Researcher: How does a small protein cover a patch of exposed hydrocarbon while also satisfying the polar backbone of a neighbouring strand and the charged groups around the rim? That is the problem at this site on a LysR family transcriptional regulator from Staphylococcus.

The target sequence is: MELKHMQYFVEVVKQKSMTKAADSLFITQPTISNTIKLLEEELEVILFNRYKNQIYLTDAGEAFFFQCKEMLKMYDNIPNELSNLLELKTGRLKIGIPTIINIRILINLISQFHEMYPNITFQLFENGSKKIENDIYYGDLDMGITVLDV

The starting minibinder, 65 residues long, is: RESRKMKDSSARVYIEVRPPRSSGSSPYLREALLVFAEMLVEVLADDDDLPDRRFAVILNVRDDD

Computed backbone of the complex, before any changes:
């Protein structure tokens, strides 16, 4: 079981579709499907059930999903740990914005922000507020802007 | 009492801090994220084109140790 296999599994869970996960990762659907099959064989569990053209996590799949997210987060944090140890002033911030906010505001702000933090980069994700909240909950975003109403 | 605008529930835009689910970001990234959030709230609060809704800027960062 390799770290890449965990990334593939996590993407299938997020997309709820092997085809969409393959497209997102720029690989083929057979590659994703074979990877899931190999994971299930190695772990001796079933990770997904299928119902009417949809896939769902089993209980084992949910447990494996949370473990995979934790391991991937530890892996992704290695550069930050080294940067902190070496007192480097670098990093990447992941930000979700709702579609009703003009992204130009964020771009202008990032430009001003670079004067103080020139080695920090940004990834901007435009989504609905519910998805932004979920992405924050799963640690996929460092910051999110959500719309409060209802 | 001038510095309470960030916690006023009637504010159009405010900051909500949540702890991370695992080990947090570096102190440097935490500082940078907080600075960016403060700048963002101020820009959004002054934007006349912003829809008449309330917004939360949610941070996935440790508040302190």
């Amino acid at each position: 079981m390799e770290l890449k296999h965990m990334q593939y599994f996590v993407e299938v869970v997020k997309q709820k579709s092997m085809t969409k996960a393959a497209d997102s990762l720029f690989i083929t659907q057979p590659t994703i499907s074979n990877t899931i099959k190999l994971l299930e064989e190695e772990l001796e569990v079933i990770l997904f059930n299928r119902y009417k053209n949809q896939i769902y996590l089993t209980d084992a799949g949910e447990a494996f999903f949370f473990q995979c997210k934790e391991m991937l987060k530890m892996y992704d944090n290695i550069p930050n740990e080294l940067s902190n140890l070496l007192e480097l002033k670098t990093g990447r911030l992941k930000i979700g914005i709702p579609t009703i906010i003009n992204i130009r505001i964020l771009i202008n702000l990032i430009s001003q922000f670079h004067e103080m933090y020139p080695n920090i980069t940004f990834q901007l994700f435009e989504n609905g507020s519910k998805k932004i909240e979920n992405d924050i909950y799963y640690g996929d975003l460092d910051m999110g802007i959500t719309v409060l109403d209802v | 009492r001038e510095s309470r605008k960030m916690k006023d529930s009637s504010a159009r835009v405010y900051i909500e801090v949540r702890p991370p689910r695992s080990s947090g970001s570096s102190p440097y990234l935490r500082e940078a994220l907080l600075v960016f959030a403060e700048m963002l709230v101020e820009v959004l609060a002054d934007d006349d084109d912003l829809p008449d809704r309330r917004f939360a800027v949610i941070l996935n960062v440790r508040d302190d140790d």

Modeller: Every verdict on binding here is a prediction from a modelled interface, so structures and outcomes alike are computed, not measured. The binder lays its second helix across target residues including Leu109, Phe113 and Met143, while its second strand pairs with the target backbone from Asp142 to Leu148. Each round modifies the current lead and is judged against it.

Researcher: What does S26T/Y28F/D48P do to the starting design?

Modeller: It is predicted to be beneficial, and all three substitutions carry forward in the current lead. In the binder's loop, Ser26 touches only the target's Asn84, whereas threonine, with its extra methyl, also reaches Asn80 and Glu81. On the helix, Phe28 keeps the tyrosine's contacts with target Lys89, Thr90, Tyr117 and Ile120. Loop position 48 makes no lasting contact either way. The threonine's wider reach may help, but no single substitution can take the credit.

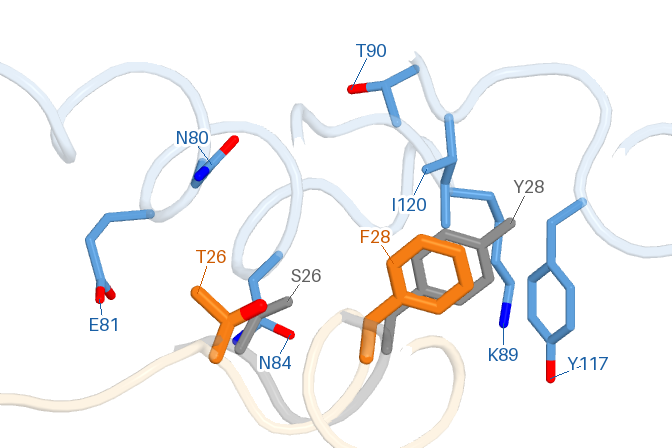
Y28F and S26T near target Asn80, Glu81, Asn84, Lys89 and Tyr117, with old side chains gray, new ones orange and target residues blue. These views use one predicted model apiece and draw its polar contacts as dashes; the text follows the consensus of the predictions, so the two can differ.

Researcher: What about Y14L, in the binder's first strand?

Modeller: That is predicted to be deleterious. Leucine still rests against the target's Leu148, but the helix contacts change: binder Leu40 loses target Leu106, and binder Leu44 trades Ile101 and Ile105 for Ile145. Perhaps the broader aromatic ring helps hold the binder in position.

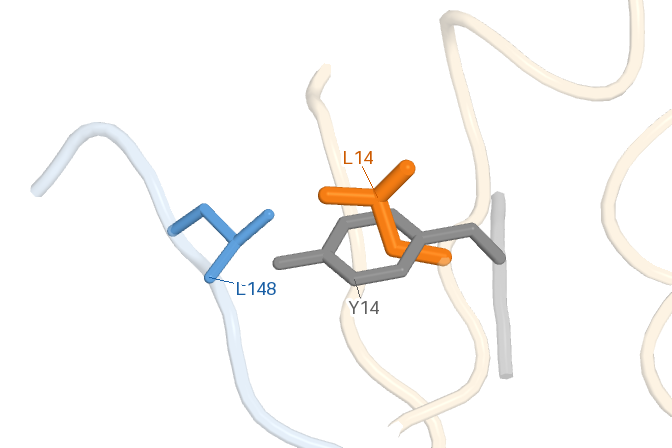
Y14L beside target Leu148.

Researcher: How does R18F/S22D/A56V fare?

Modeller: The combination is predicted to be deleterious. Binder position 18 exchanges a marginal contact with target Glu133 for packing on Ile136, and Val56 adds target Leu148. In the loop, Asp22 loses the serine's contact with target Glu70, plausibly because like charges repel. Binder Asn60 also loses its hydrogen bond to the target's Leu141 backbone. These effects cannot be separated here.

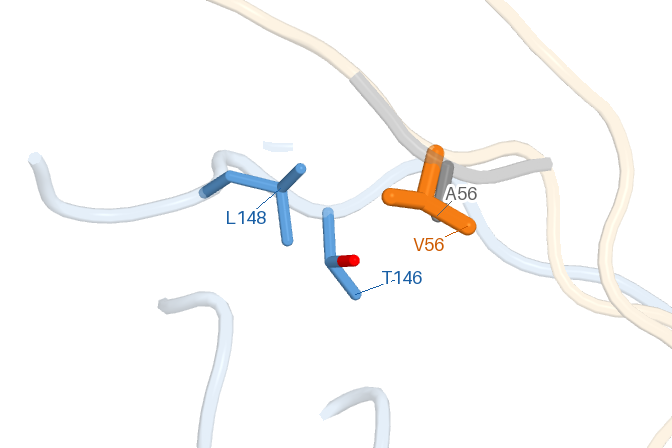
A56V beside target Thr146 and Leu148.

Researcher: And M39Y, on the second helix?

Modeller: It is predicted to be neutral, so the current lead keeps methionine. That flexible chain touches target Leu109, Phe113 and Met116. Tyrosine holds Leu109 and Met116 but gives up Phe113, suggesting that the position accommodates a ring without profiting from it.

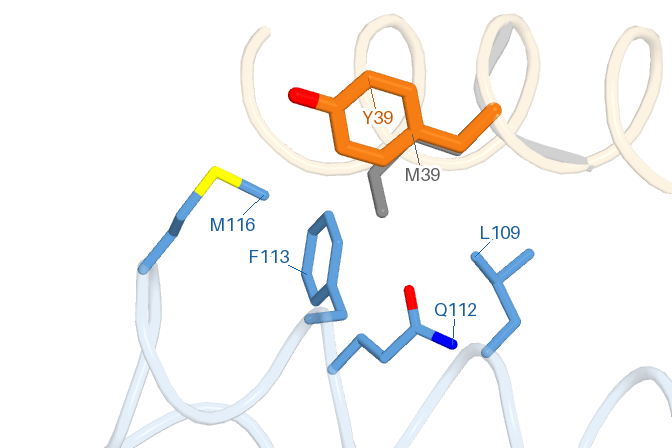
M39Y among target Leu109, Gln112, Phe113 and Met116.

Researcher: What happens with I58Y, in the pairing strand?

Modeller: Tyrosine there is predicted to be deleterious. Like isoleucine, it lies against target Ile136 and Thr146 and keeps the backbone hydrogen bond with Gly144, so local contacts do not explain the result. Farther away, the binder's helix loses contacts with target Ile101, Ile105 and Leu106, which may mean that the larger ring changes how the binder sits.

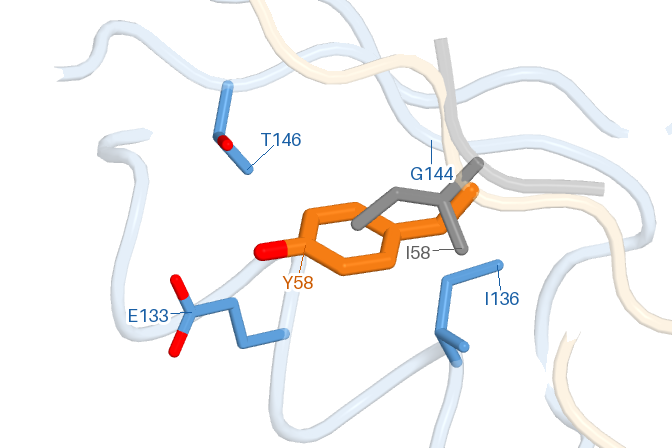
I58Y with target Glu133, Ile136, Gly144 and Thr146.

Researcher: What comes of S23A/E31L/R53L?

Modeller: Together they are predicted to be neutral, and none is kept. Binder position 23 retains its hydrogen bond to target Lys73, which uses the binder's backbone and needs no serine hydroxyl. Position 31 still only grazes target Tyr117, and Leu53 lies against target Val147 as the arginine does. The added hydrophobicity finds nothing new to cover.

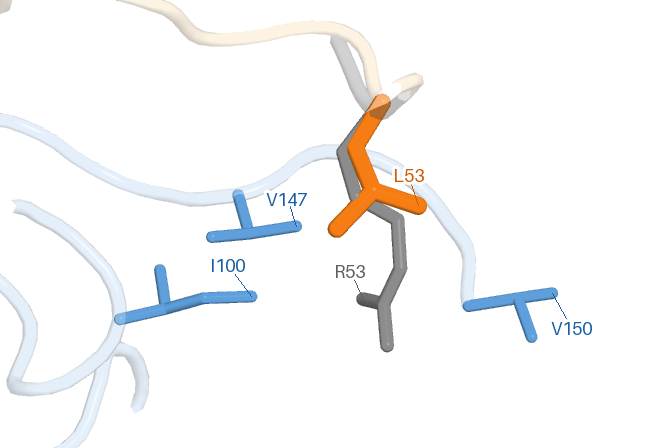
R53L near target Ile100, Val147 and Val150.

Researcher: How about R21A/F36H/L44Q?

Modeller: This set is predicted to be strongly deleterious. The binder's Phe36 sits in a hydrophobic pocket formed by target Ile95, Leu106, Leu109, Ile110, Phe113, Phe122 and Met143. Histidine, smaller and more polar, loses Ile95, Leu106 and Ile110. Further along the helix, Gln44 gives up the leucine's hold on target Ile101 and Ile105. In the loop, Ala21 lacks the arginine's packing on target Phe66 and Tyr137 and its hydrogen bond to that tyrosine. Any of these losses could contribute.

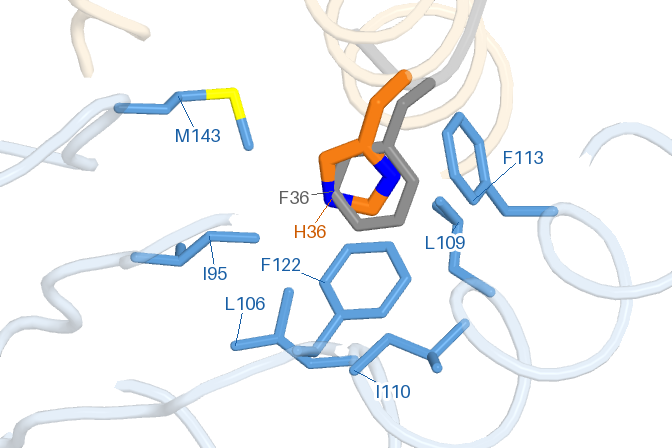
F36H among target Ile95, Leu106, Leu109, Ile110, Phe113, Phe122 and Met143.

Researcher: What does S23T do?

Modeller: It is predicted to be neutral and is not adopted. The binder loop's backbone hydrogen bond to target Lys73 disappears, and threonine just brushes target Asn77. That bond seems to be worth little, as is common where water can replace a partner.

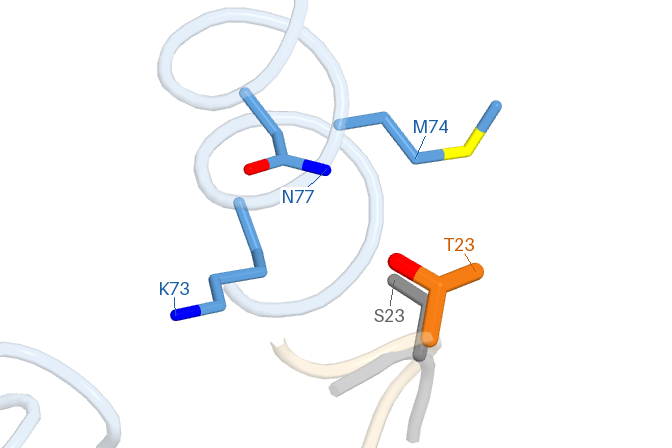
S23T near target Lys73, Met74 and Asn77.

Researcher: And A56S, in the second strand?

Modeller: The added hydroxyl is predicted to be deleterious. Serine preserves the backbone hydrogen bond with target Thr146 and gains contact with Leu148, but nearby binder Ile58 stops packing against Thr146. One possible cost is taking a polar group out of water without giving it a new hydrogen bond.

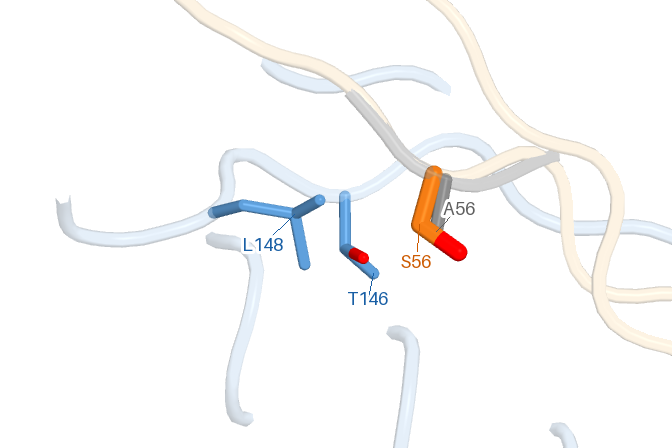
A56S beside target Thr146 and Leu148.

Researcher: What is the outcome for S22D/F36M/F55K?

Modeller: They are predicted to be deleterious as a group. The binder's Phe55 projects from the strand onto target Ile100, Ile101, Ile145 and Val147, and charged lysine holds none of them. Met36 stays in the pocket but misses target Ile95 and Leu106, while Asp22 again loses target Glu70. The whole binder shifts, and its first strand makes new backbone bonds to target Thr146 and Leu148, apparently without making up the deficit.

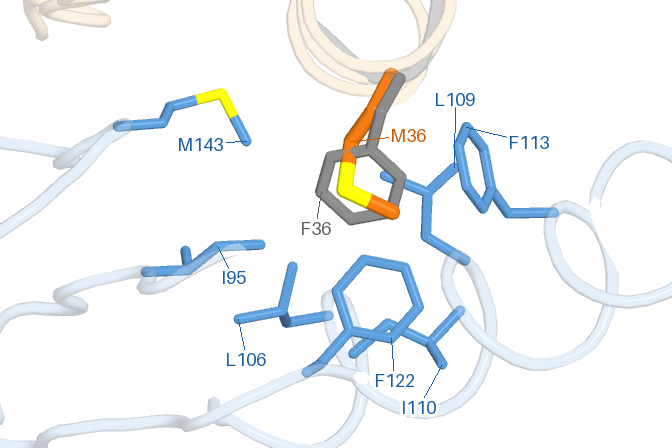
F36M among target Ile95, Leu106, Leu109, Ile110, Phe113, Phe122 and Met143.

Researcher: What about E31D/L33I/L40Y, all on the second helix?

Modeller: This round is predicted to be deleterious. Asp31 still skims target Tyr117, and Ile33 keeps target Leu93, Asp142 and Met143. Tyr40 retains target Leu106, Leu109 and Ile145 and adds Met143. However, binder Leu29 loses target Ile120, and binder Leu44 loses target Ile101. The bulky ring may nudge the helix, though aspartate and isoleucine are also poorer helix formers than the residues they replace.

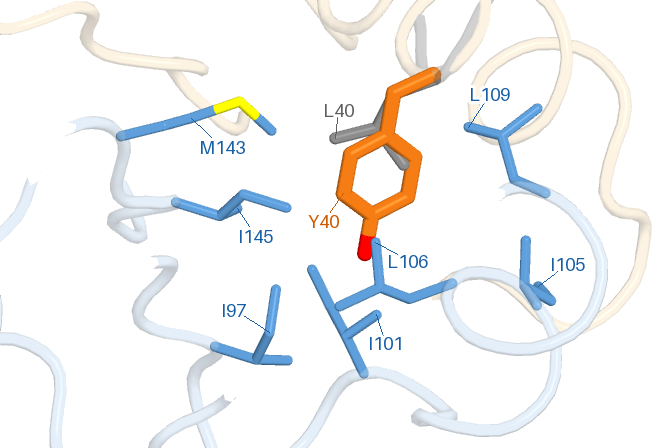
L40Y among target Ile101, Ile105, Leu106, Leu109, Met143 and Ile145.

Researcher: How does Y14L/D47S/R54I compare?

Modeller: It is predicted to be deleterious, although the substituted positions keep their contacts. Leu14 and Ile54 both touch target Leu148, position 54 keeps its backbone bond there, and Ser47 remains at the fringe of target Ile105. As with Y14L alone, the helix loses contacts with target Leu106 and Ile101, so that substitution may be explanation enough.

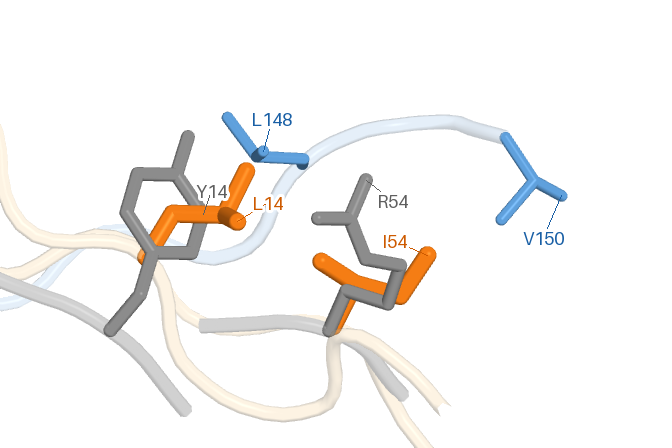
R54I and Y14L near target Leu148 and Val150.

Researcher: What does L40R do on its own?

Modeller: Arginine here is predicted to be strongly deleterious. The binder's Leu40 nestles among target Leu106, Leu109 and Ile145, and with arginine no reliable bound arrangement emerges, so there are no new contacts to describe. The likely difficulty is burying a long, charged side chain among hydrocarbons that cannot compensate for its lost water.

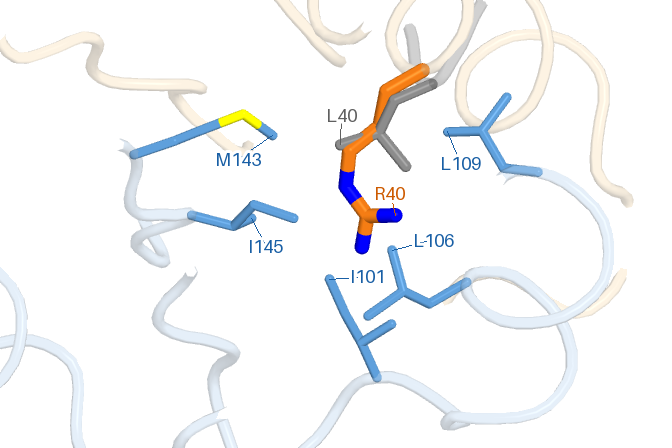
L40R with target Ile101, Leu106, Leu109, Met143 and Ile145.

Researcher: And Y14L/V43I/R54M?

Modeller: That trio is predicted to be deleterious. Ile43 settles against target Leu109, which valine scarcely reaches, and Leu14 and Met54 preserve the contacts with target Leu148. Elsewhere, binder Leu29, Leu44 and Ile58 lose target Ile120, Ile105 and Thr146, respectively. With Y14L present again, little can be concluded about the other two substitutions.

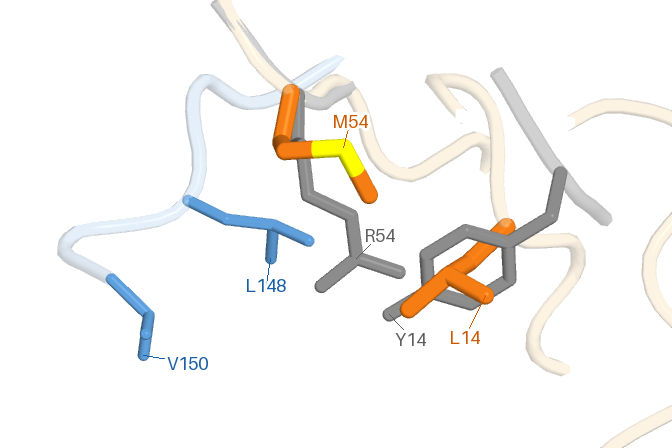
R54M and Y14L near target Leu148 and Val150.

Researcher: What follows from F36N?

Modeller: The substitution is predicted to be deleterious. Asparagine reaches only target Phe113 and Phe122, losing Ile95, Leu106, Leu109, Ile110 and Met143. This round isolates binder position 36, and it supports the inference that the pocket prefers a large nonpolar side chain to a short amide.

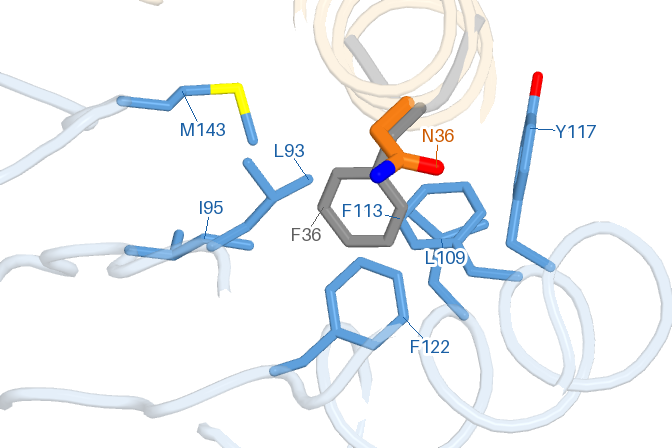
F36N among target Ile95, Leu109, Phe113, Phe122 and Met143.

Researcher: What about A56V by itself?

Modeller: Alone, it is predicted to be neutral, and alanine stays. Valine keeps the backbone bond to target Thr146 and touches Leu148, just as serine does, so serine's penalty probably reflects polarity more than size. The setback with R18F/S22D/A56V likewise points toward the other two substitutions, or an effect of the combination.

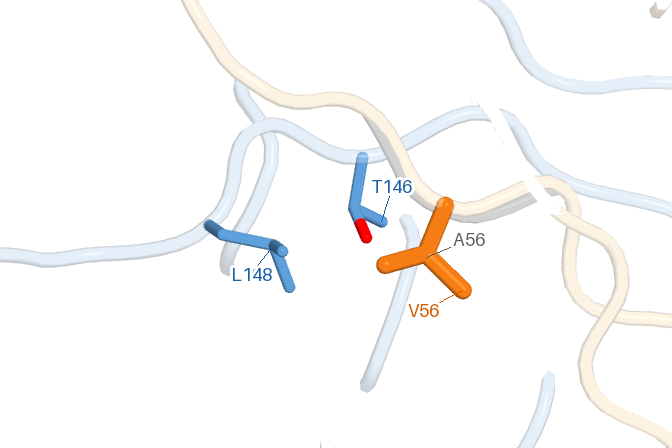
A56V with target Thr146 and Leu148.

Researcher: And E31D by itself?

Modeller: Shortening this acidic side chain is predicted to be neutral, leaving the current lead unchanged. Both residues make only glancing contact with target Tyr117. That shifts suspicion for the E31D/L33I/L40Y result toward binder positions 33 and 40, without distinguishing them.

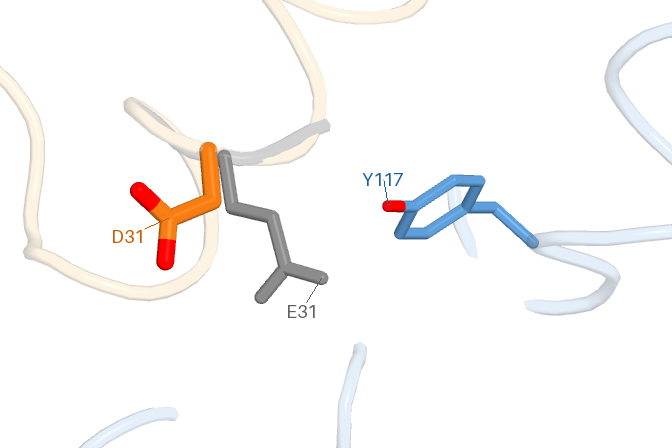
E31D beside target Tyr117.

Researcher: What does S25L do, in the loop before the second helix?

Modeller: It is predicted to be strongly beneficial and joins the current lead. Serine has no persistent partner, whereas leucine reaches target Leu93 and Asp142, which binder Leu33 also touches. Binder Val35 gains target Met116 and binder Leu40 gains target Met143, although Phe36 loses target Ile95. The leucine probably extends the helix's hydrophobic footprint, sheltering more of Leu93 from water.

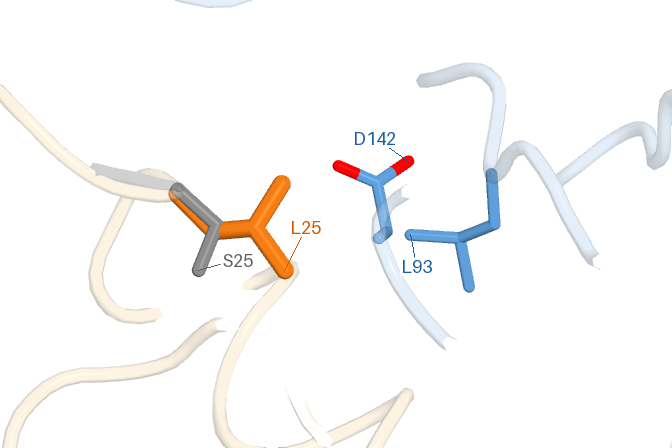
S25L beside target Leu93 and Asp142.

Researcher: Which design comes out best overall?

Modeller: The one carrying S25L/S26T/Y28F/D48P. It is predicted to bind far better than the start, and its interface is modelled with confidence.

Its sequence is: RESRKMKDSSARVYIEVRPPRSSGLTPFLREALLVFAEMLVEVLADDPDLPDRRFAVILNVRDDD

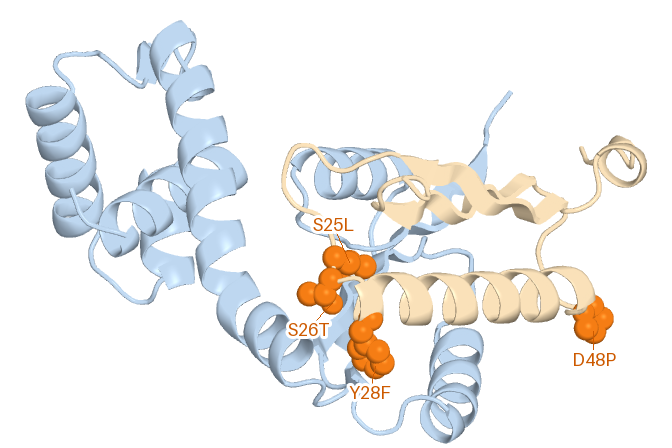
The whole final complex, with the target pale blue, the binder pale orange and the side chains changed by S25L/S26T/Y28F/D48P as orange spheres.

Researcher: So what does this target want from a binder?

Modeller: The predictions favor a continuous hydrophobic face beside a paired strand. Single substitutions give the clearest evidence: a large nonpolar ring at binder position 36, leucine at 40, and leucine at 25 reaching target Leu93. They also favor tyrosine over leucine at 14, isoleucine over tyrosine at 58, and alanine or valine over serine at 56.

The binder's Arg21, Leu44 and Phe55 look worth keeping, as do Thr26, Phe28 and Pro48, though that evidence comes from combined substitutions. Backbone hydrogen bonds from binder positions 54, 56, 58 and 60 secure the strand, while positions 23, 31, 39 and 53 tolerate the replacements tried without predicted gain.

The things to avoid are charged or polar side chains on the hydrophobic face, and extra bulk at position 58 and perhaps 40. The modelled interface favors leaving that core intact and extending it with a nonpolar side chain from the adjoining loop.